# Side-chain swaps in a nanobody against cubilin

Our target was a CUB domain of human cubilin, with this sequence: CGGTFYMAEGIFNSPGYPDIYPPNVECVWNIVSSPGNRLQLSFISFQLEDSQDCSRDFVEIREGNATGHLVGRYCGNSFPLNYSSIVGHTLWVRFISDGSGSGTGFQATFMKI

Our starting nanobody, numbered sequentially like the target, was: QVQLAETGGGLVQPGGARTLSCAASESIYKFPVMGWYRQAPGKPRELVAEILRRGATNYGDSLKGRFTISRDNAANTVNLQMNNLAPEDTALYYCNAKIISGGRPSEYWGQGTQVTVSS

The predicted pose of the binder on its target:
Amino acid sequence: CGGTFYMAEGIFNSPGYPDIYPPNVECVWNIVSSPGNRLQLSFISFQLEDSQDCSRDFVEIREGNATGHLVGRYCGNSFPLNYSSIVGHTLWVRFISDGSGSGTGFQATFMKI
Amino acid sequence: QVQLAETGGGLVQPGGARTLSCAASESIYKFPVMGWYRQAPGKPRELVAEILRRGATNYGDSLKGRFTISRDNAANTVNLQMNNLAPEDTALYYCNAKIISGGRPSEYWGQGTQVTVSS
Repeated sequence: CGGTFYMAEGIFNSPGYPDIYPPNVECVWNIVSSPGNRLQLSFISFQLEDSQDCSRDFVEIREGNATGHLVGRYCGNSFPLNYSSIVGHTLWVRFISDGSGSGTGFQATFMKI
Repeated sequence: QVQLAETGGGLVQPGGARTLSCAASESIYKFPVMGWYRQAPGKPRELVAEILRRGATNYGDSLKGRFTISRDNAANTVNLQMNNLAPEDTALYYCNAKIISGGRPSEYWGQGTQVTVSS
């Protein structure tokens, strides 16, 4: 799971989608466009095990890389809102599952804007 | 209401090929994502293939190389070419179309078409 995308549009999903996602995984997706381009990230499906402060299973979205500006951290059944990058041309997405709990995961699409 | 109609299912011999077609009641370019899922008896539904409006494709983890998704603009269909079919490919195949919007994602499903691979 995970990888780096350079294309103008794409789609990615949690492992096992649309079936339940496996425990104890970490997936990282890097979405990279050219300088001067902006990216939009949209979720089609989102169902993760809920937890306090999304401390167990979650999706984390940042601009740039793992230390970049935090866009948000999401779990449960609440869809992340569509996000258009403000200043960057790279989005970093991480999915984490712990040893317990599960859900059907997520599916997301991206495109240059 | 969007309607999706699958055709092309049926009985096929191992090693054979088959093309499934999904016709939509509206232009297929209205949907950011269209694709195919399948479900075999007693198994969870799995992703087979998807195609995005601009032509990018996504395939299920175990299905790359044998299956190809495409659009046919003249027929207004999304097609799945399946080659080298094996008994494990026996399933009900569903067309799916997705509308991606802010807080309101929606999907449409066809009724499914059965593909049976028998020895």

Every structure and change in binding here was computed, and none was measured.

## Asn58 to aspartate, Pro105 to phenylalanine

With aspartate in place of Asn58 and phenylalanine in place of Pro105, the binder was expected to bind far worse, and its pose became uncertain. In CDR2, Asn58 had touched the target's Ile11 and hydrogen-bonded to its Asn13. In CDR3, Pro105 had rested against the target's Ile44 and Phe79. Either the new charge or the bulky ring could have interfered. The starting design remained our baseline, the best so far.

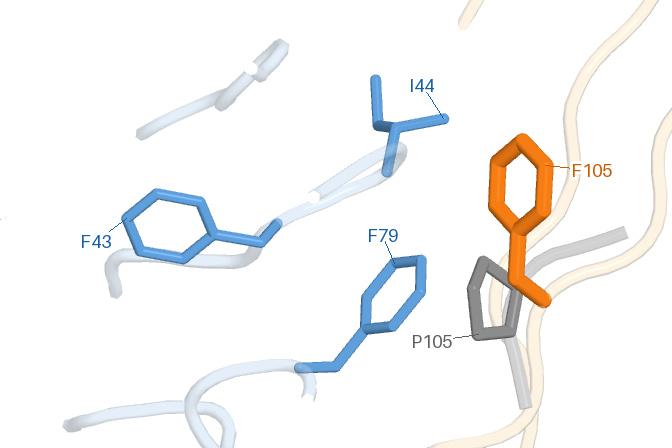
Phenylalanine (orange) in place of Pro105 (gray), overlaid on the earlier pose, with target residues Phe43, Ile44 and Phe79 in blue. Throughout, dashed lines are the polar contacts of just the one model drawn; the text goes by what most predictions agree on, which may be fewer bonds.

## Lys30 to arginine, Glu107 to glutamine

Arginine in place of Lys30, with glutamine in place of the binder's Glu107, was likely an improvement. Position 30, in CDR1, made no lasting contact either way. In CDR3, the new glutamine grazed the target's Tyr17, which the glutamate had not, while the binder's Pro32 gained contact with the target's Ile44. Shedding a negative charge may have suited this somewhat acidic target, though we could not separate the swaps. Both entered the baseline.

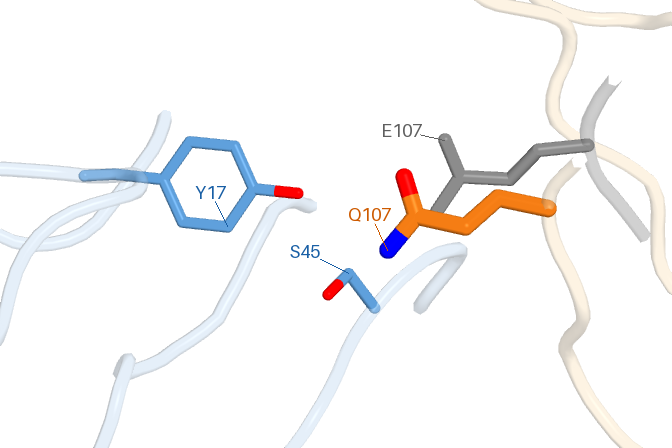
Glutamine in place of the binder's Glu107, with target residues Tyr17 and Ser45.

## Leu52 to arginine, Arg54 to serine

Arginine in place of Leu52 and serine in place of Arg54 were predicted to weaken affinity sharply, leaving no reliable pose. In CDR2, Leu52 had covered the target's Glu9, Gly10, Ile11 and Thr109, while Arg54 had lain against Glu9 and made a backbone hydrogen bond to it. Putting a charge where leucine had covered a partly nonpolar surface was one possible cause. We kept neither swap.

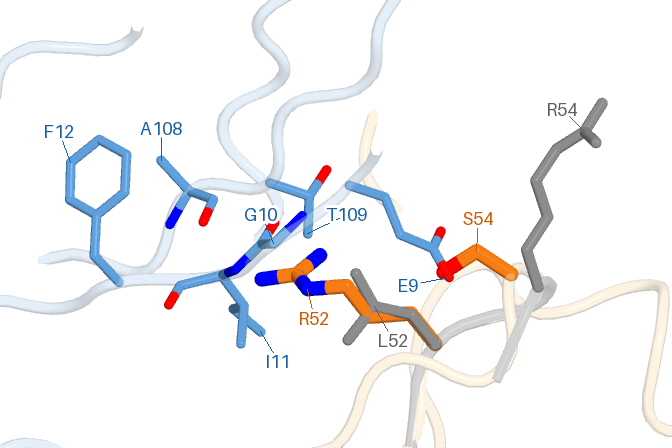
Arginine and serine in place of Leu52 and Arg54, overlaid on the earlier pose, near target residues Glu9, Gly10, Ile11 and Thr109.

## Tyr29 to serine, Arg54 to leucine

Given serine in place of Tyr29 and leucine in place of Arg54, the binder was predicted to bind better. Position 29, in CDR1, had no regular partner before or after. Leucine kept arginine's contact and backbone hydrogen bond with the target's Glu9, so these apparently needed no positive charge.

Elsewhere, the binder's Asn58 regained a hydrogen bond to the target's Asn13, while its Pro32 and Tyr37 lost touch with the target's Ile44 and Tyr17, respectively. These mixed shifts did not clearly explain the gain. We carried both swaps forward.

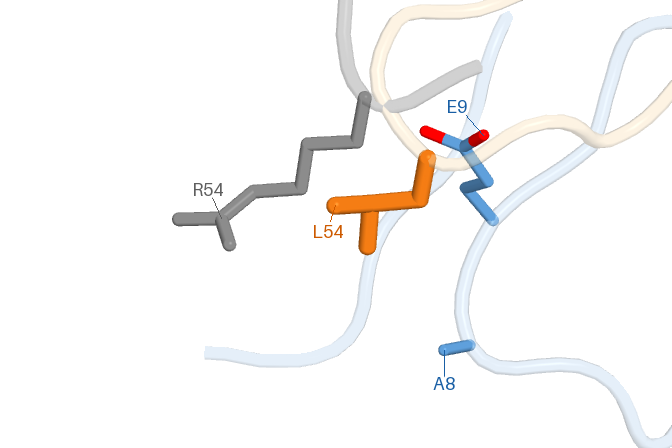
Leucine in place of Arg54, beside target residues Ala8 and Glu9.

## Val33 to isoleucine

Isoleucine in place of Val33 was likely a step forward. From this CDR1 position, valine had reached only the target's Ile11, whereas isoleucine also reached Ile44 and Thr109. One extra carbon apparently let it bridge neighboring strands and cover more nonpolar surface. Although the binder's Pro105 lost contact with the target's Phe79, this variant became the baseline.

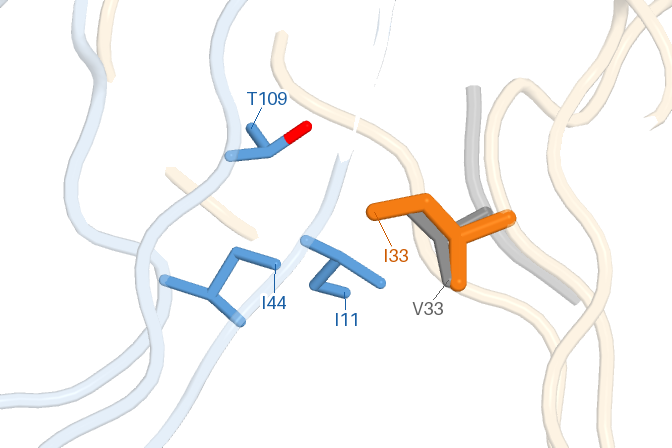
Isoleucine in place of Val33, with target residues Ile11, Ile44 and Thr109.

## Leu54 to histidine, Lys98 to histidine

Histidines in place of Leu54 and Lys98 cut predicted affinity steeply, and the binder could not be placed reliably. Leu54 had held the target's Glu9. Lys98, in CDR3, had done two jobs, lying against the target's Ile44 and hydrogen-bonding to its Gln107. A shorter, stiffer histidine might struggle to do both, though either swap could have been responsible. The baseline stood.

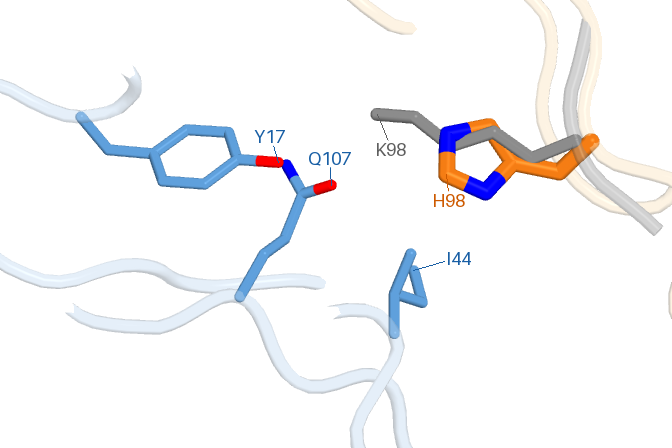
Histidine in place of Lys98, overlaid on the earlier pose, with target residues Tyr17, Ile44 and Gln107.

## Gly102 to arginine

With arginine in place of Gly102, the binder was expected to bind about the same. Neither residue made sustained contact from this spot in CDR3, so the added charge seemingly found no partner. We stayed with glycine.

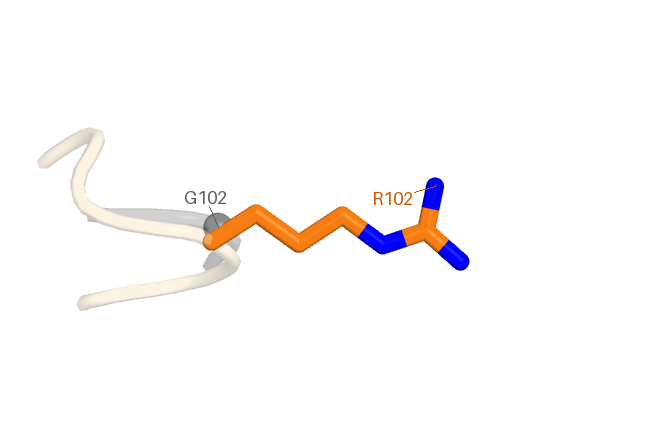
Arginine in place of Gly102, with no target residue near enough to draw.

## Pro105 to methionine

Methionine in place of Pro105 was likely a setback. It met the target's Ile44 just as proline had, but the binder's Lys98 lost its hydrogen bond to the target's Gln107. The longer, flexible side chain may have disturbed how CDR3 sat, without gaining a new partner in return. Proline stayed.

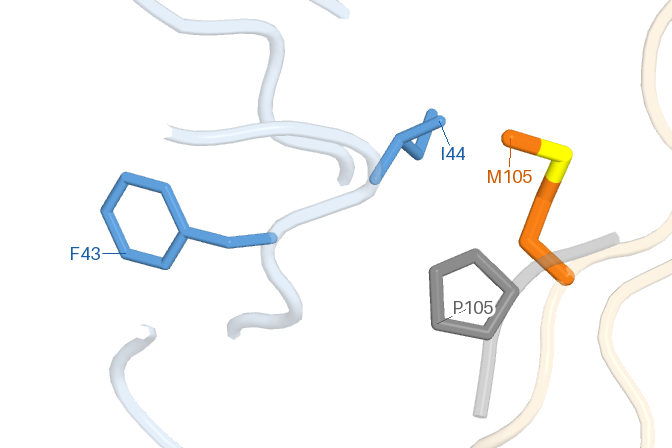
Methionine in place of Pro105, beside target residues Phe43 and Ile44.

## Leu52 to asparagine, Gly103 to leucine

Asparagine in place of Leu52 and leucine in place of Gly103 were predicted to lower affinity greatly, with no dependable pose. Leu52 had spanned the target's Glu9 through Ile11, while Gly103, in CDR3, had only brushed its Asn82. Asparagine is close to leucine in shape but polar, and may have been a poor partner for Ile11. The added bulk at 103 could also have mattered. Both were set aside.

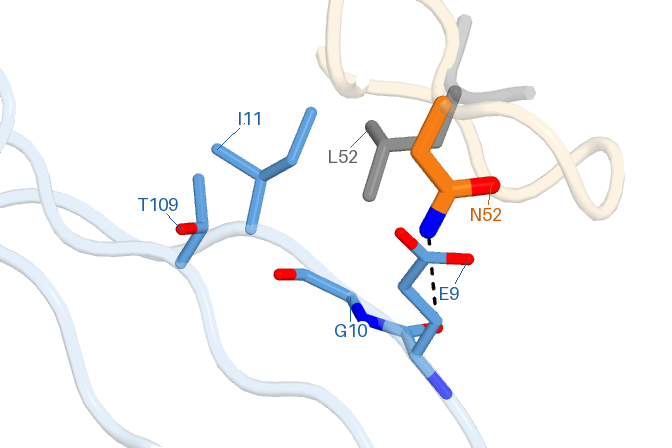
Asparagine in place of Leu52, with target residues Glu9, Gly10, Ile11 and Thr109.

## Leu52 to asparagine, Lys98 to tyrosine

With asparagine in place of Leu52 and tyrosine in place of Lys98, the binder was predicted to bind much worse, again without a trustworthy pose. This variant altered both the leucine over the target's Ile11 and the lysine linking its Ile44 and Gln107. Every change at either position had now accompanied a large predicted loss, which suggested that both mattered, although neither had been changed alone. We kept the baseline.

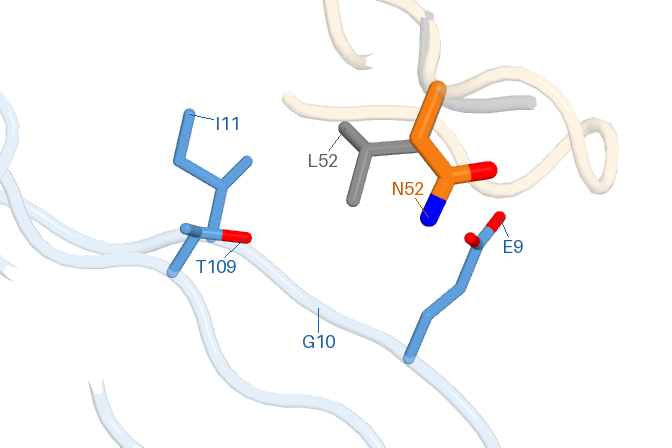
Asparagine in place of Leu52, overlaid on the earlier pose, near target residues Glu9, Gly10, Ile11 and Thr109.

## Gly55 to leucine, Asn58 to arginine

Leucine in place of Gly55, with arginine in place of Asn58, was likely a major setback, and the pose was unresolved. In CDR2, Gly55 had made a backbone hydrogen bond to the target's Glu9, and Asn58 had engaged its Ile11 and Asn13. Both charged replacements for Asn58 had fared badly, hinting that a small neutral amide suited the site, but each had come with another swap. We adopted neither of these.

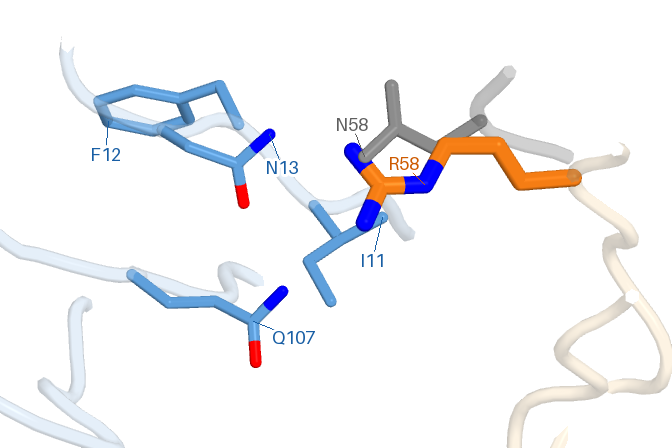
Arginine in place of Asn58, with target residues Ile11, Phe12, Asn13 and Gln107.

## Gly55 to lysine, Gly103 to asparagine

Lysine in place of Gly55 and asparagine in place of Gly103 left predicted affinity about where it was. Lysine preserved the backbone hydrogen bond to the target's Glu9, so glycine was not essential there. Where Gly103 had skimmed the target's Asn82, asparagine hydrogen-bonded to that residue, including its backbone, and touched Leu81.

The binder's Gly102 also gained a backbone hydrogen bond to Asn82, and its Pro105 reached the target's Phe79 again. Why no benefit? Perhaps the new bonds merely replaced bonds to water, or the swaps offset each other. The baseline was unchanged.

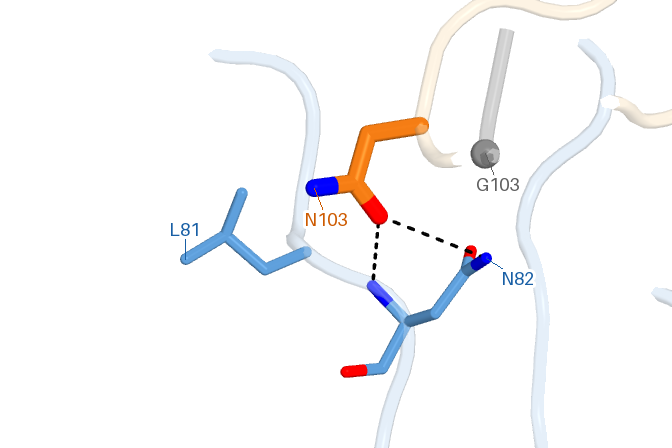
Asparagine in place of Gly103, beside target residues Leu81 and Asn82.

## Pro32 to leucine

With leucine in place of Pro32, the binder was expected to bind much as before. Proline had lacked a stable contact from this CDR1 position, and leucine only grazed the target's Ile44 and Thr109. The binder's Glu50 and Pro105 picked up the target's Ile11 and Phe79, respectively, but these additions apparently counted for little. We retained proline.

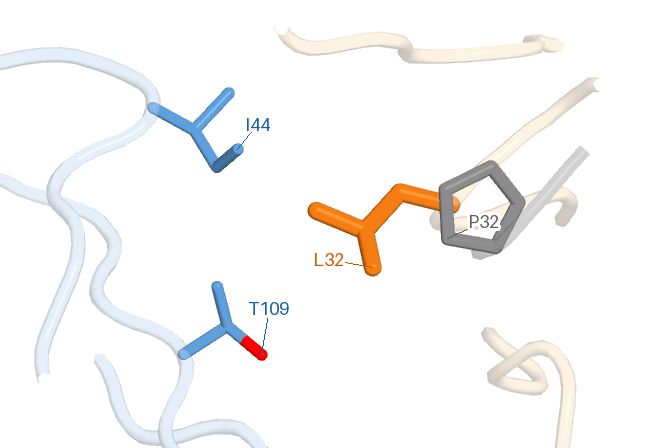
Leucine in place of Pro32, with target residues Ile44 and Thr109.

## Ile33 to phenylalanine

Phenylalanine in place of Ile33 was likely a step back. It touched the same target residues, Ile11, Ile44 and Thr109, so the contacts alone did not explain the loss. Taken with valine, the result suggested a preferred size and shape: valine fell short, and a broad, flat ring fitted less well than isoleucine. Isoleucine stayed.

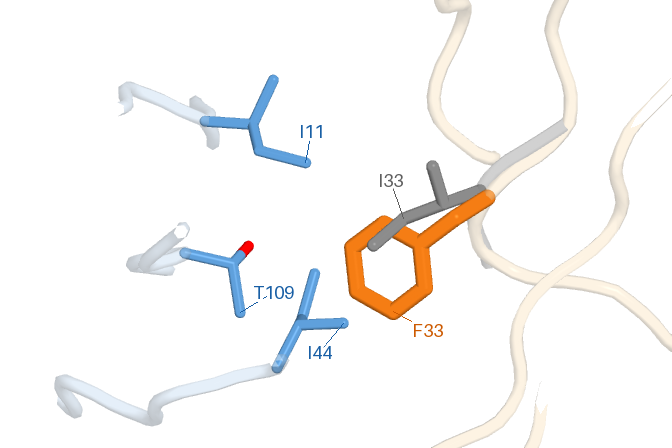
Phenylalanine in place of Ile33, with target residues Ile11, Ile44 and Thr109.

## Ile99 to arginine

Arginine in place of Ile99 was predicted to leave affinity essentially as it was. Although it sat between two contacting CDR3 residues, Lys98 and Ile100, neither side chain engaged the target consistently, which probably explained the tolerance. We did not carry it forward.

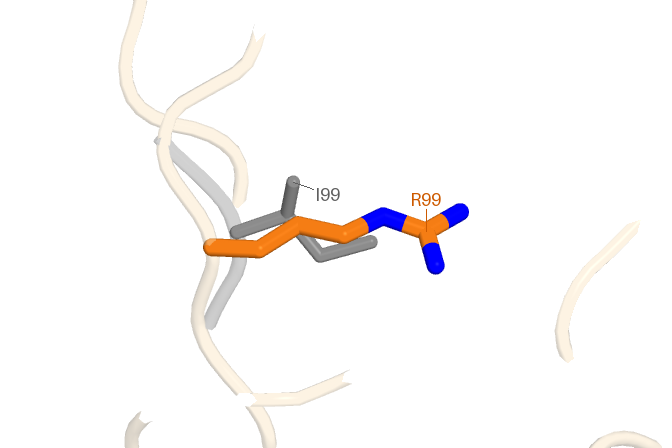
Arginine in place of Ile99, with no target residue within drawing range.

## Pro105 to alanine

With alanine in place of Pro105, the binder was predicted to bind about equally well. Alanine kept proline's contact with the target's Ile44. Given the methionine result, compactness seemed to matter more here than proline's ring. The baseline kept proline.

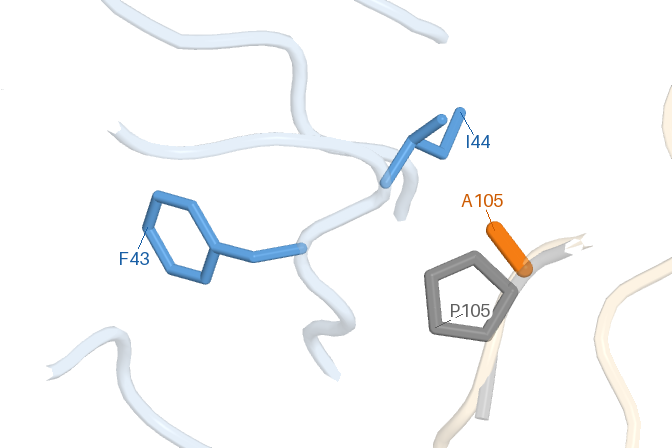
Alanine in place of Pro105, beside target residues Phe43 and Ile44.

## Ala56 to asparagine, Gln107 to arginine

Asparagine in place of Ala56, with arginine in place of the binder's Gln107, was likely a loss. In CDR2, asparagine still touched the target's Glu9 and added Met7, but the backbone hydrogen bonds to Glu9 from both positions 55 and 56 disappeared. Arginine traded glutamine's faint contacts with the target's Tyr17 and Ile44 for a hydrogen bond to Ile44's backbone. The looser hold on Glu9 may have outweighed those additions, though the swaps were not separated. We kept neither.

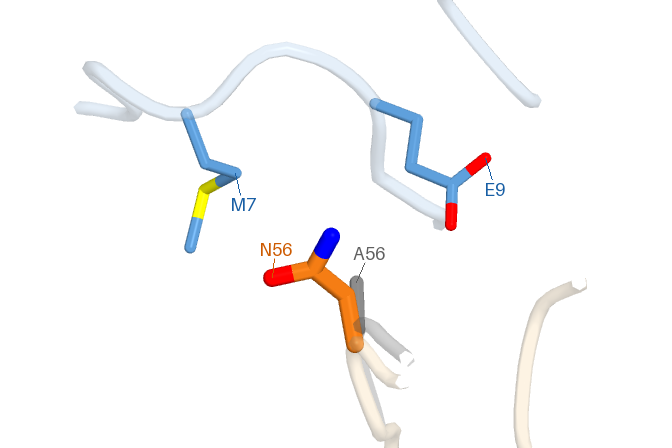
Asparagine in place of Ala56, with target residues Met7 and Glu9.

## The resulting design

The best design overall carried Ser29, Arg30, Ile33, Leu54 and Gln107. It was predicted to bind far better than the start, with moderate confidence in its interface.

Its sequence was: QVQLAETGGGLVQPGGARTLSCAASESISRFPIMGWYRQAPGKPRELVAEILRLGATNYGDSLKGRFTISRDNAANTVNLQMNNLAPEDTALYYCNAKIISGGRPSQYWGQGTQVTVSS

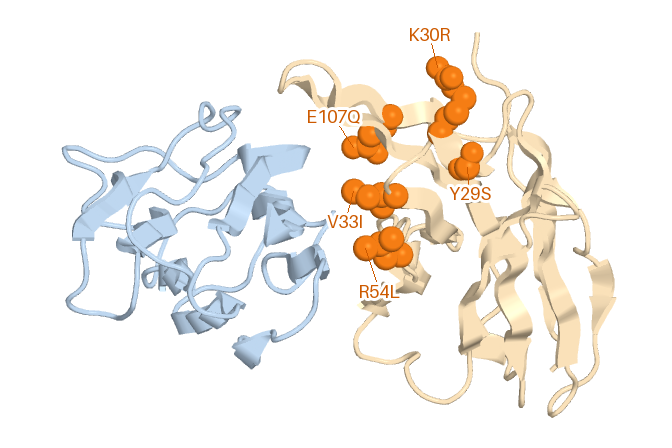
The final complex, with the target pale blue, the binder pale orange and the changed side chains as orange spheres.

## What this target wanted from a binder

The predictions favored medium-sized aliphatic side chains over the target's strands. The clearest case was the binder's Ile33, which bridged the target's Ile11, Ile44 and Thr109 and outperformed valine and phenylalanine. Leu52 covered the target's Glu9 through Ile11, Ile100 met its Ser42 and Ile44, and a compact proline or alanine at 105 also suited Ile44.

Around that patch, the favored design held the target's Glu9 through backbone hydrogen bonds from positions 54 to 56. Its Asn58 bonded to the target's Asn13, and its Glu50 and Lys98 to the target's Gln107. Framework residues Tyr37 and Pro44, never varied, met the target's Pro18 and Asp19.

The predictions discouraged an aromatic ring at 33 and bulk at 105. More tentatively, since those swaps came in pairs, they argued against polar residues at 52, charge at 58, rings at 98 and loosening the hold on Glu9. Extra contacts at the margins, or arginines with no partner at 99 and 102, brought no predicted gain.